# Substitutions in a minibinder against oxidoreductase UcpA

The target is oxidoreductase UcpA from Actinomycetes.

Target sequence: MPLGTAVIVGVGPGIGLAIAHTFANAGHPVAMLARDEAKLGAYAARFASAGQEVRGYAADAGDPDDLRAAIHRAITELGAPDVLVYNAGVRRRDSPLGGDDQDWAEVTAVNVLGARVAADTVLPELRDGRGSLLFTGGGYALSPSGEYASLSVGKAALRAYVHVLHDQLAGTGVHATSVTITRDIGGGDPRFDPAVLAQAYLDLHNQPASAWQHELMRY

Starting binder: RSEEELFNIFSKRGLSEQDLRDYLMFREMFGGDSPEDEEALLKDFLFIIRDDSDSSDDSDDVYYFI

Co-folded model of the target and the binder:
Amino acid sequence: MPLGTAVIVGVGPGIGLAIAHTFANAGHPVAMLARDEAKLGAYAARFASAGQEVRGYAADAGDPDDLRAAIHRAITELGAPDVLVYNAGVRRRDSPLGGDDQDWAEVTAVNVLGARVAADTVLPELRDGRGSLLFTGGGYALSPSGEYASLSVGKAALRAYVHVLHDQLAGTGVHATSVTITRDIGGGDPRFDPAVLAQAYLDLHNQPASAWQHELMRY
Amino acid sequence: RSEEELFNIFSKRGLSEQDLRDYLMFREMFGGDSPEDEEALLKDFLFIIRDDSDSSDDSDDVYYFI
């Protein structure tokens, strides 16, 4: 049976690209969602040169209608999904007090609300009602930073959202899980190399239901 | 090209050590065997990162401190 599409929301040159590459190598069609269409074109051309079915879809994860439309287009062109990976995030240096209210709204829209929009859009399209909804979490959910206040709050909210989602989907055949990454990705520690972390997402997707949990911690 | 040569190229353009590690991963994924392939690969990568080479605020990728 052919594998269904892996929809990857948030693809840049780091872990998002590594995740896309990992799922493509496993035989999934891959949809890469990111804001910059020209950069997506450059990624897609490299995958095409390798003979892989990987396409770019421009989308602003902070704009619900735009995100829904991009996901639906990806499903139409690449086929029904097996996997959603929500990896989009805004990292902004800010404080818990003061600053620009609009900046906080923008961070929340991407880091929290976009995850719900993506999950809600992909879930009804999963083949036979089964698949994986995987969310990139962060250590700031557990050990918040006053220098990255909006990111810290957003990752805590995302972590809670995924836990609730996991519990709601228990017994349905849908694997909803956070991947909580607690150290710098690609910062020199091999445990946090993008390729190593990306494999964890594929492993979670292939994990037997008896082992499913709401969170995978990487520390 | 050697990692030392790449470090010099990236430093001269104001790019970070993280950008270099991302390029080395990109090369492992998509690299060919010819010098022409390597030059084209580097050019593509530099295009990919050029507008927001160090801006994590606008990245669709995830980057966290603990």
């Amino acid at each position: 049976m052919p594998l269904g599409t892996a929809v990857i929301v948030g693809v840049g040159p780091g872990i998002g690209l590594a995740i896309a590459h990992t799922f493509a190598n496993a035989g999934h069609p891959v949809a890469m969602l990111a804001r910059d269409e020209a950069k997506l074109g450059a990624y897609a051309a490299r995958f095409a040169s390798a003979g892989q079915e990987v396409r770019g879809y421009a989308a602003d994860a902070g704009d619900p209608d735009d995100l829904r439309a991009a996901i639906h287009r990806a499903i139409t062109e690449l086929g029904a999904p097996d996997v959603l990976v929500y990896n989009a995030g805004v990292r902004r240096r800010d404080s818990p007090l003061g600053g620009d209210d609009q900046d906080w709204a923008e961070v929340t829209a991407v880091n929290v609300l976009g995850a719900r929009v993506a999950a809600d859009t992909v879930l009804p399209e999963l083949r036979d009602g089964r698949g994986s909804l995987l969310f990139t979490g962060g250590g700031y959910a557990l050990s918040p930073s006053g220098e990255y206040a909006s990111l810290s709050v957003g990752k805590a909210a995302l972590r809670a959202y995924v836990h609730v989602l996991h519990d709601q989907l228990a017994g349905t055949g849908v694997h909803a899980t956070s991947v909580t990454i607690t150290r710098d990705i690609g910062g020199g520690d091999p445990r946090f190399d993008p390729a190593v972390l990306a494999q964890a997402y594929l492993d979670l997707h292939n994990q037997p239901a008896s082992a499913w949990q709401h969170e995978l911690m990487r520390y | 090209r050697s990692e030392e040569e790449l470090f010099n190229i990236f430093s001269k353009r104001g790019l970070s050590e993280q950008d270099l590690r991302d390029y080395l991963m990109f090369r492992e994924m998509f690299g060919g065997d010819s010098p022409e392939d390597e030059e084209a690969l580097l050019k593509d990568f530099l295009f990919i990162i050029r507008d927001d080479s160090d801006s994590s605020d606008d990245s669709d990728d995830v980057y966290y401190f603990i």

Every structure and binding effect here is a computer prediction, not a measurement.

## Trial 1: Q to R at position 18, M to F at 29, V to Y at 62

Binder Q18 grazes target I185 to G187, M29 lies against target L17, A18 and H21, and V62, in the binder's tail, meets target T136. When the substitutions are modeled, the complex is stabilized, and this variant becomes the template for further changes.

R18 forms a salt bridge with target D184 and hydrogen-bonds to the I185 backbone. F29 keeps methionine's partners, while Y62 adds target G137, G138, K155 and I185. Any of the three could contribute.

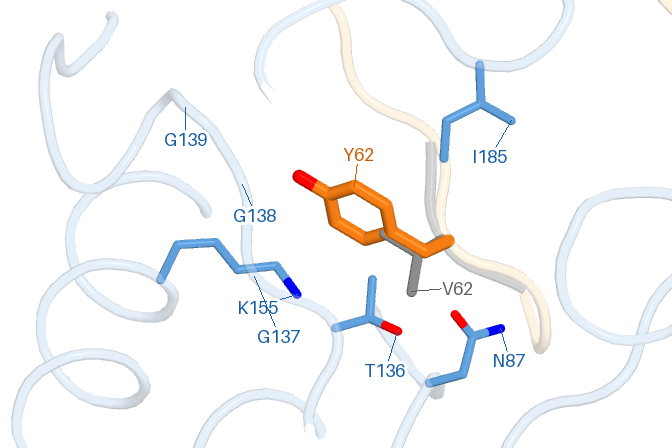
V to Y at position 62, old side chain gray and new orange, with target residues including T136, K155 and I185 in blue. These views use one predicted model apiece and draw its polar contacts as dashes; only those that persist from model to model count as bonds in the text.

## Trial 2: M to L at position 25, F to D at 29

On binder helix 2, M25 covers target G14, A18 and P194, and F29 covers target L17, A18 and H21. The prediction is a large regression from the template.

No reliable pose emerges. Placing a carboxylate on a largely nonpolar patch is a plausible cause, though leucine may also fit poorly.

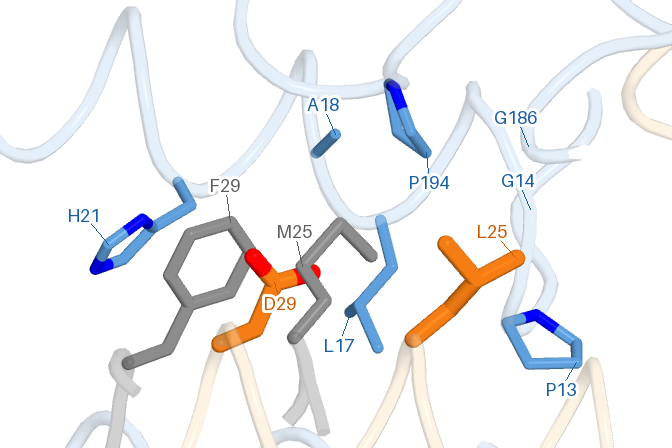
M to L at position 25 and F to D at 29, near target L17, A18, H21 and P194.

## Trial 3: D to Y at position 22, D to E at 61

Binder D22 touches target P13, while D61 hydrogen-bonds to target N87 and the backbone of G14 to G16. With both substitutions, the modeled complex seems more tightly bound, and they join the template.

Y22 spreads across target P13, G14 and P194 and hydrogen-bonds to the I185 backbone. The pose shifts and the tail loosens: E61 only brushes target V90 and R91, and binder Y62 loses steady contact. The new ring probably outweighs these losses, although it is not tested alone.

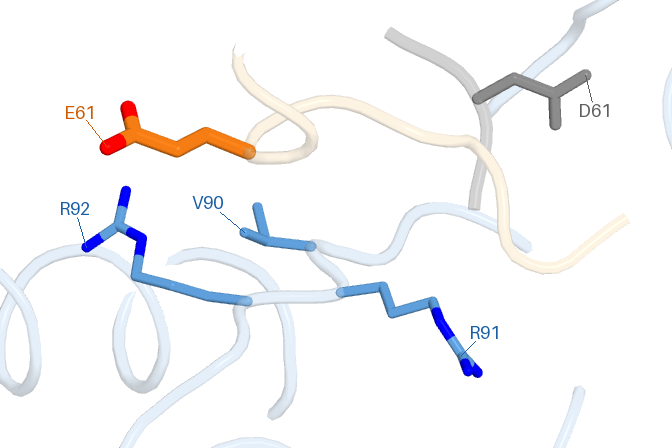
D to E at position 61 near target V90 and R91, with the old binder overlaid on the new pose.

## Trial 4: E to Y at position 61, I to F at 66

In the binder's tail, E61 skims target V90 and R91, and I66 has no lasting partner. This variant is predicted to bind about as tightly as the template, which stays.

In a shifted pose, Y61 hydrogen-bonds to target K39 and F66 rests on target R91. Contacts from a mobile tail may scarcely repay the cost of ordering it.

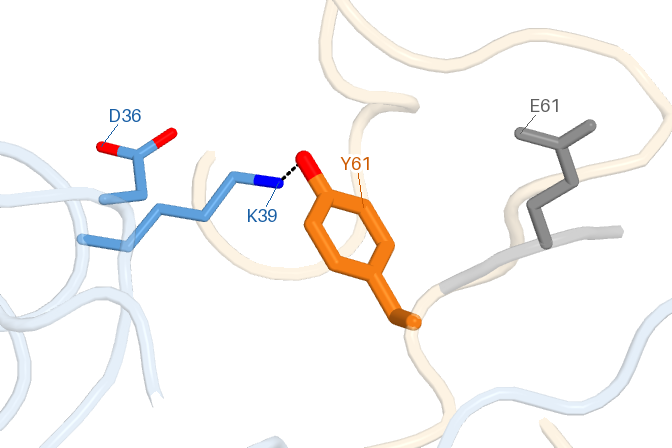
E to Y at position 61 near target D36 and K39, with the old binder overlaid on the new pose.

## Trial 5: R to S at position 21, F to Q at 29, Y to D at 62

Binder R21 hydrogen-bonds to the target's G186 backbone, F29 sits on the target helix bearing L17, and Y62 is unengaged. In the model, the complex is strongly destabilized.

S21 hardly reaches target G186, and Q29 hydrogen-bonds to target H21 but leaves L17 and A18. As the pose moves, binder M25 and F30 also lose contacts, and binder D52 nears the like-charged target D36. Lost nonpolar packing is probably part of the cost.

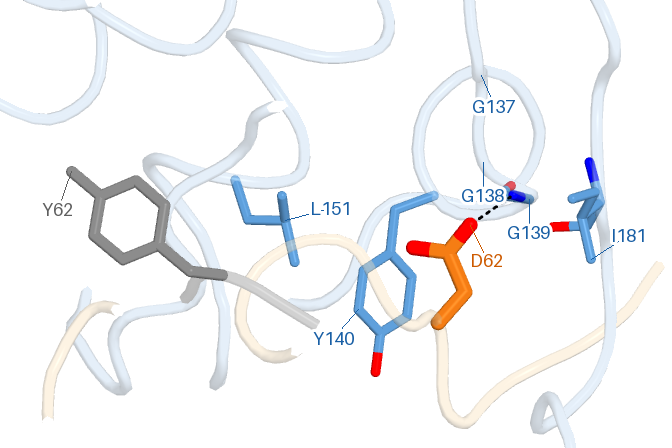
Y to D at position 62 near target G138, Y140 and L151, with the old binder overlaid on the new pose.

## Trial 6: I to V at position 48, E to L at 61

Binder I48, on helix 3, contacts target A42 and Y43, and its backbone hydrogen-bonds to target K39; E61 is peripheral. The computed result is no change from the template.

The pose shifts, but V48 keeps the hydrogen bond and target Y43, suggesting that a smaller hydrophobe suffices. L61 merely grazes target L151 and K155.

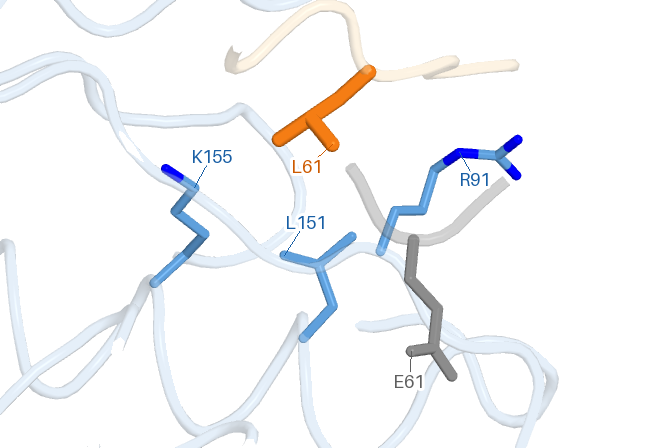
E to L at position 61 near target R91, L151 and K155, with the old binder overlaid on the new pose.

## Trial 7: D to Y at position 52, I to F at 66

Neither of these binder loop residues holds the target steadily. With both replaced, the predicted complex seems just as tightly bound.

In a shifted pose, Y52 finds target P13 and F66 finds target R183, apparently without useful gain.

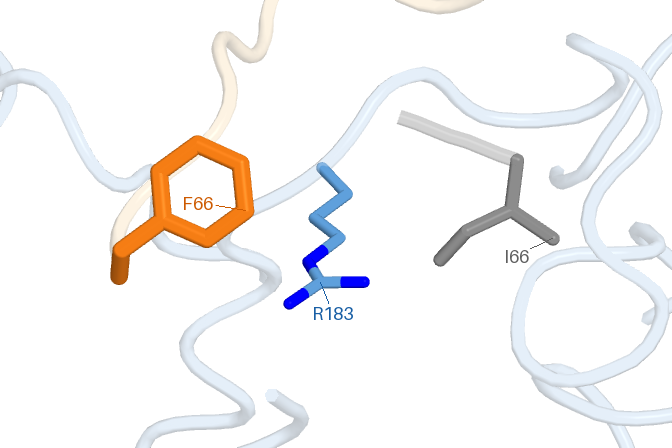
I to F at position 66 near target R183, with the old binder overlaid on the new pose.

## Trial 8: R to E at position 50, E to Y at 61

Binder R50 hydrogen-bonds through its backbone to target K39, and E61 lightly touches target V90 and R91. The variant is expected to bind about as tightly as the template.

E50 keeps that bond, which likely explains why charge reversal is tolerated: the side chain is not involved. Y61 finds no steady partner.

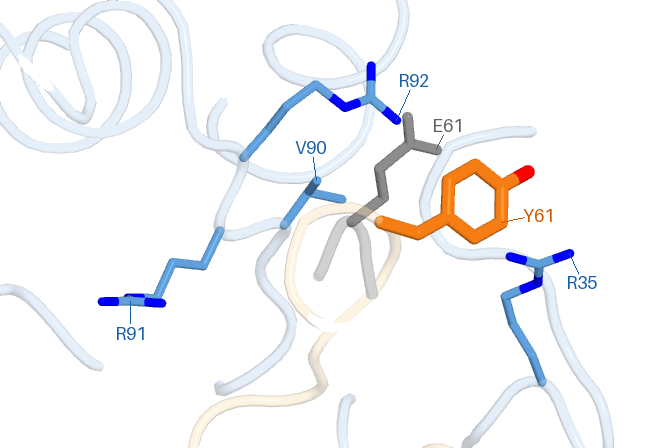
E to Y at position 61 near target R35, V90 and R91.

## Trial 9: A to S at position 40, E to Y at 61

The backbone of binder A40 hydrogen-bonds to target R46, while E61 sits at the interface's edge. Modeling the pair leaves the complex's stability unaffected.

The pose shifts, S40 adds a hydrogen bond to target R46, and Y61 brushes target R91. The extra bond may simply replace one to water.

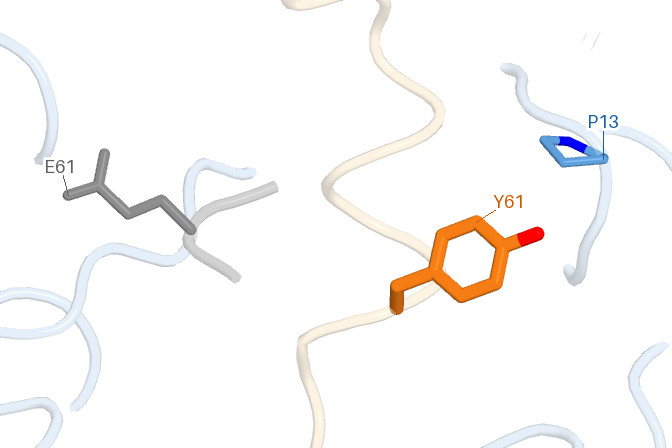
E to Y at position 61 with target P13, the old binder overlaid on the new pose.

## Trial 10: R to I at position 21, F to L at 30, L to V at 41

Binder R21 holds the target's G186 backbone, F30 lies among target L17, R46 and F47, and L41 leans on target R46. The prediction is a regression from the template.

L30 and V41 retain those partners in a shifted pose, but I21 touches target G186 without a hydrogen bond, and binder F29 slips off target L17. Both the missing bond and the reduced bulk could matter.

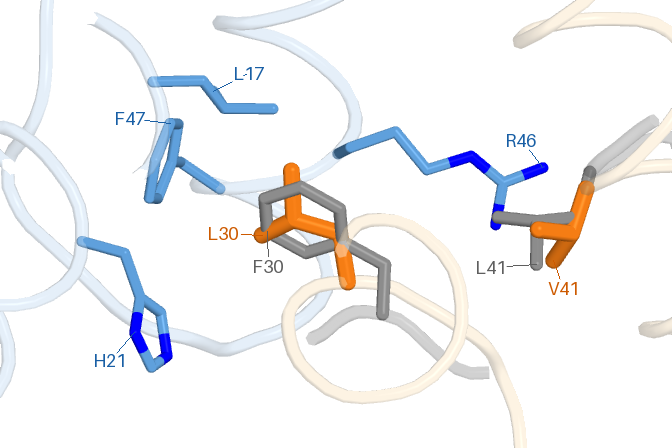
F to L at position 30 and L to V at 41, near target L17, R46 and F47.

## Trial 11: F to R at position 29, E to H at 61, Y to S at 64

Binder F29 rests on target L17, A18 and H21, whereas E61 makes only glancing contact and Y64 none that lasts. With these substitutions, the modeled complex seems far more loosely bound.

The pose moves: R29 and binder F30 both lose target L17, and binder M25 leaves target G14 and A18. H61 and S64 do little, so charge in the hydrophobic cluster is the likeliest cause.

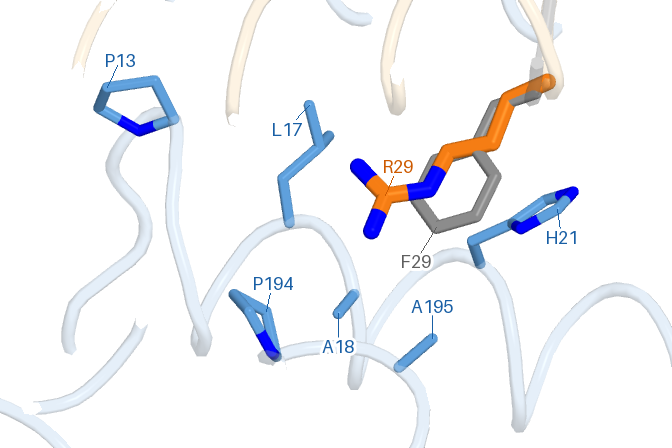
F to R at position 29 near target L17, A18 and H21.

## Trial 12: R to E at position 50, D to Y at 52, I to F at 66

Of these binder residues, only R50 steadily engages the target, through its backbone bond to K39. Predicted binding is about as tight as the template's.

In the altered pose, E50 just grazes target K39, Y52 meets target P13, and F66 nestles against target R91, Y140 and L151. Again, added loop contacts seem to buy little.

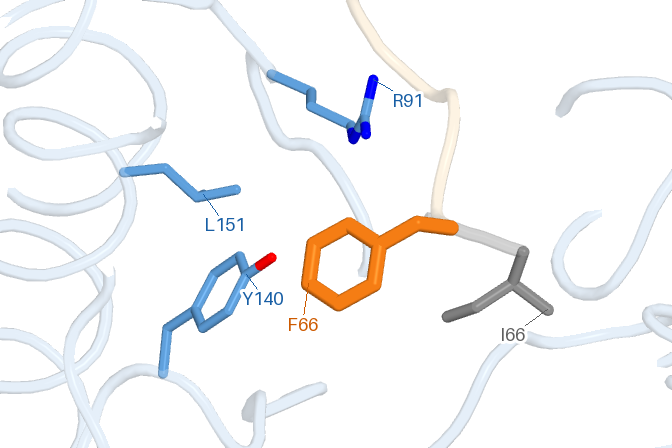
I to F at position 66 near target R91, Y140 and L151, with the old binder overlaid on the new pose.

## Trial 13: F to R at position 26, L to F at 41

Binder F26 spans target L17 and R46, and binder L41 also presses on R46. When modeled, the complex is severely destabilized.

There is no trustworthy pose to inspect. Arginine would put positive charge beside target R46 while removing aromatic packing, and F41 might crowd the same site.

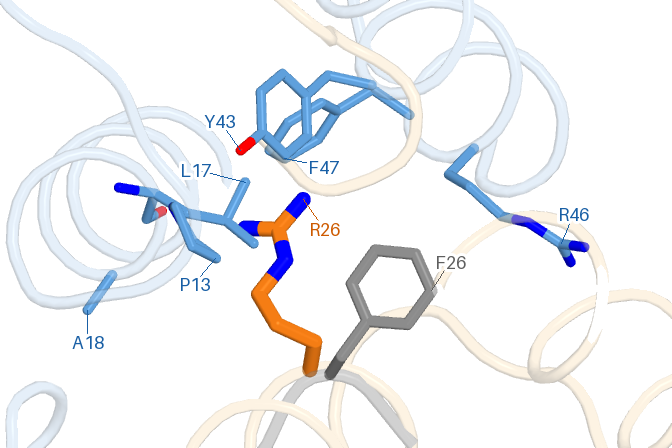
F to R at position 26 near target L17, Y43 and R46, with the variant overlaid on the template's pose.

## Trial 14: L to K at position 41, E to Q at 61, I to K at 66

Binder L41 flanks target R46, while E61 and I66 are largely free. The computed outcome is a step back from the template.

K41 still contacts target R46, but the pose shifts and binder F26 loses target L17. Q61 and K66 hardly engage, so repulsion between K41 and the target's arginine is a reasonable suspect.

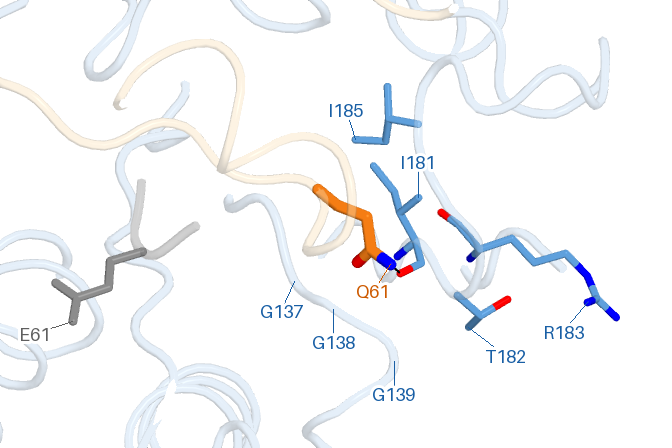
E to Q at position 61 near target G138, R183 and I185, with the old binder overlaid on the new pose.

## Trial 15: E to Y at position 61, I to N at 66

Binder E61 brushes target V90 and R91, and I66 lacks a stable contact. With these substitutions, the predicted complex seems no tighter or looser.

Y61 now settles against target G10, A34, R35 and A88, hydrogen-bonding to target D60 and the A61 backbone, while N66 bonds to target Y140. The shift also brings binder D52 near target D36. Y61 lands differently from trial to trial, which suggests it has no preferred site.

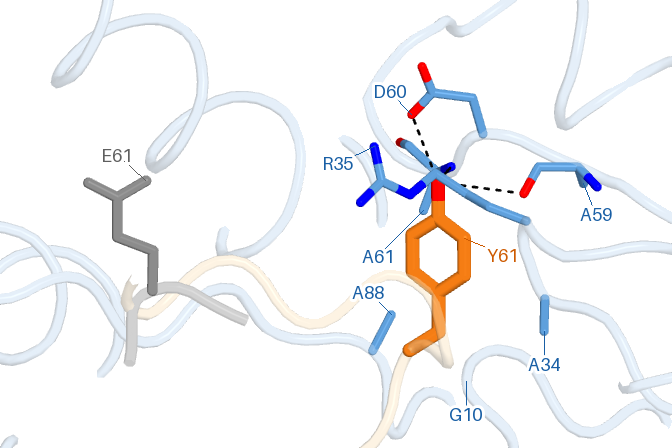
E to Y at position 61 near target A34, R35 and D60, with the old binder overlaid on the new pose.

## Trial 16: F to Y at position 45, I to K at 48, Y to S at 62

Binder F45 grazes target P13, I48 engages target K39, A42 and Y43, and Y62 has no steady partner. This variant is predicted to bind less tightly than the template.

Y45 and S62 remain peripheral, but K48 keeps only target A42. Binder A40 also loses its bond to target R46, and binder F47 leaves target A38. A lysine near target K39 plausibly unsettles helix 3.

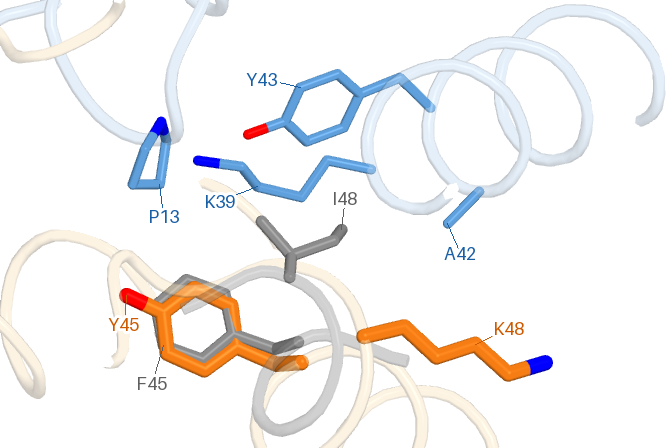
I to K at position 48 and F to Y at 45, near target P13, K39, A42 and Y43.

## The resulting design and what the target wants

The best design is the template from trial 3, carrying R18, Y22, F29, E61 and Y62. It is predicted to bind far better than the start, with a confidently modeled interface.

Final binder: RSEEELFNIFSKRGLSERDLRYYLMFREFFGGDSPEDEEALLKDFLFIIRDDSDSSDDSDEYYYFI

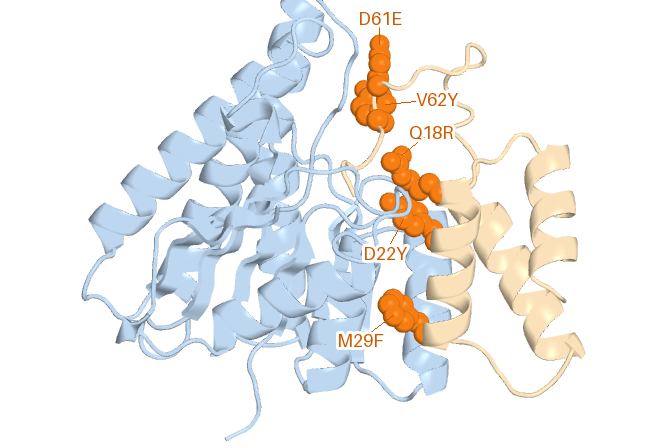
The whole final complex, target pale blue and binder pale orange, with side chains that differ from the start as orange spheres.

The predictions favor an interface carried by binder helices 2 and 3. On helix 2, they favor aromatic or hydrophobic Y22, M25, F26, F29 and F30 over the target surface around P13, L17, A18 and P194, with arginines at 18 and 21 reaching the backbone of target I185 and G186. On helix 3, they favor nonpolar L41 and acidic D44 around target R46, and isoleucine or valine at 48 against target Y43.

Because substitutions come in groups, these preferences are inferences. The predictions argue against charged or polar residues at binder position 29, positive charge at 26, 41 or 48, and giving up arginine at 21. Extra contacts from position 50 onward bring no predicted gain over this design.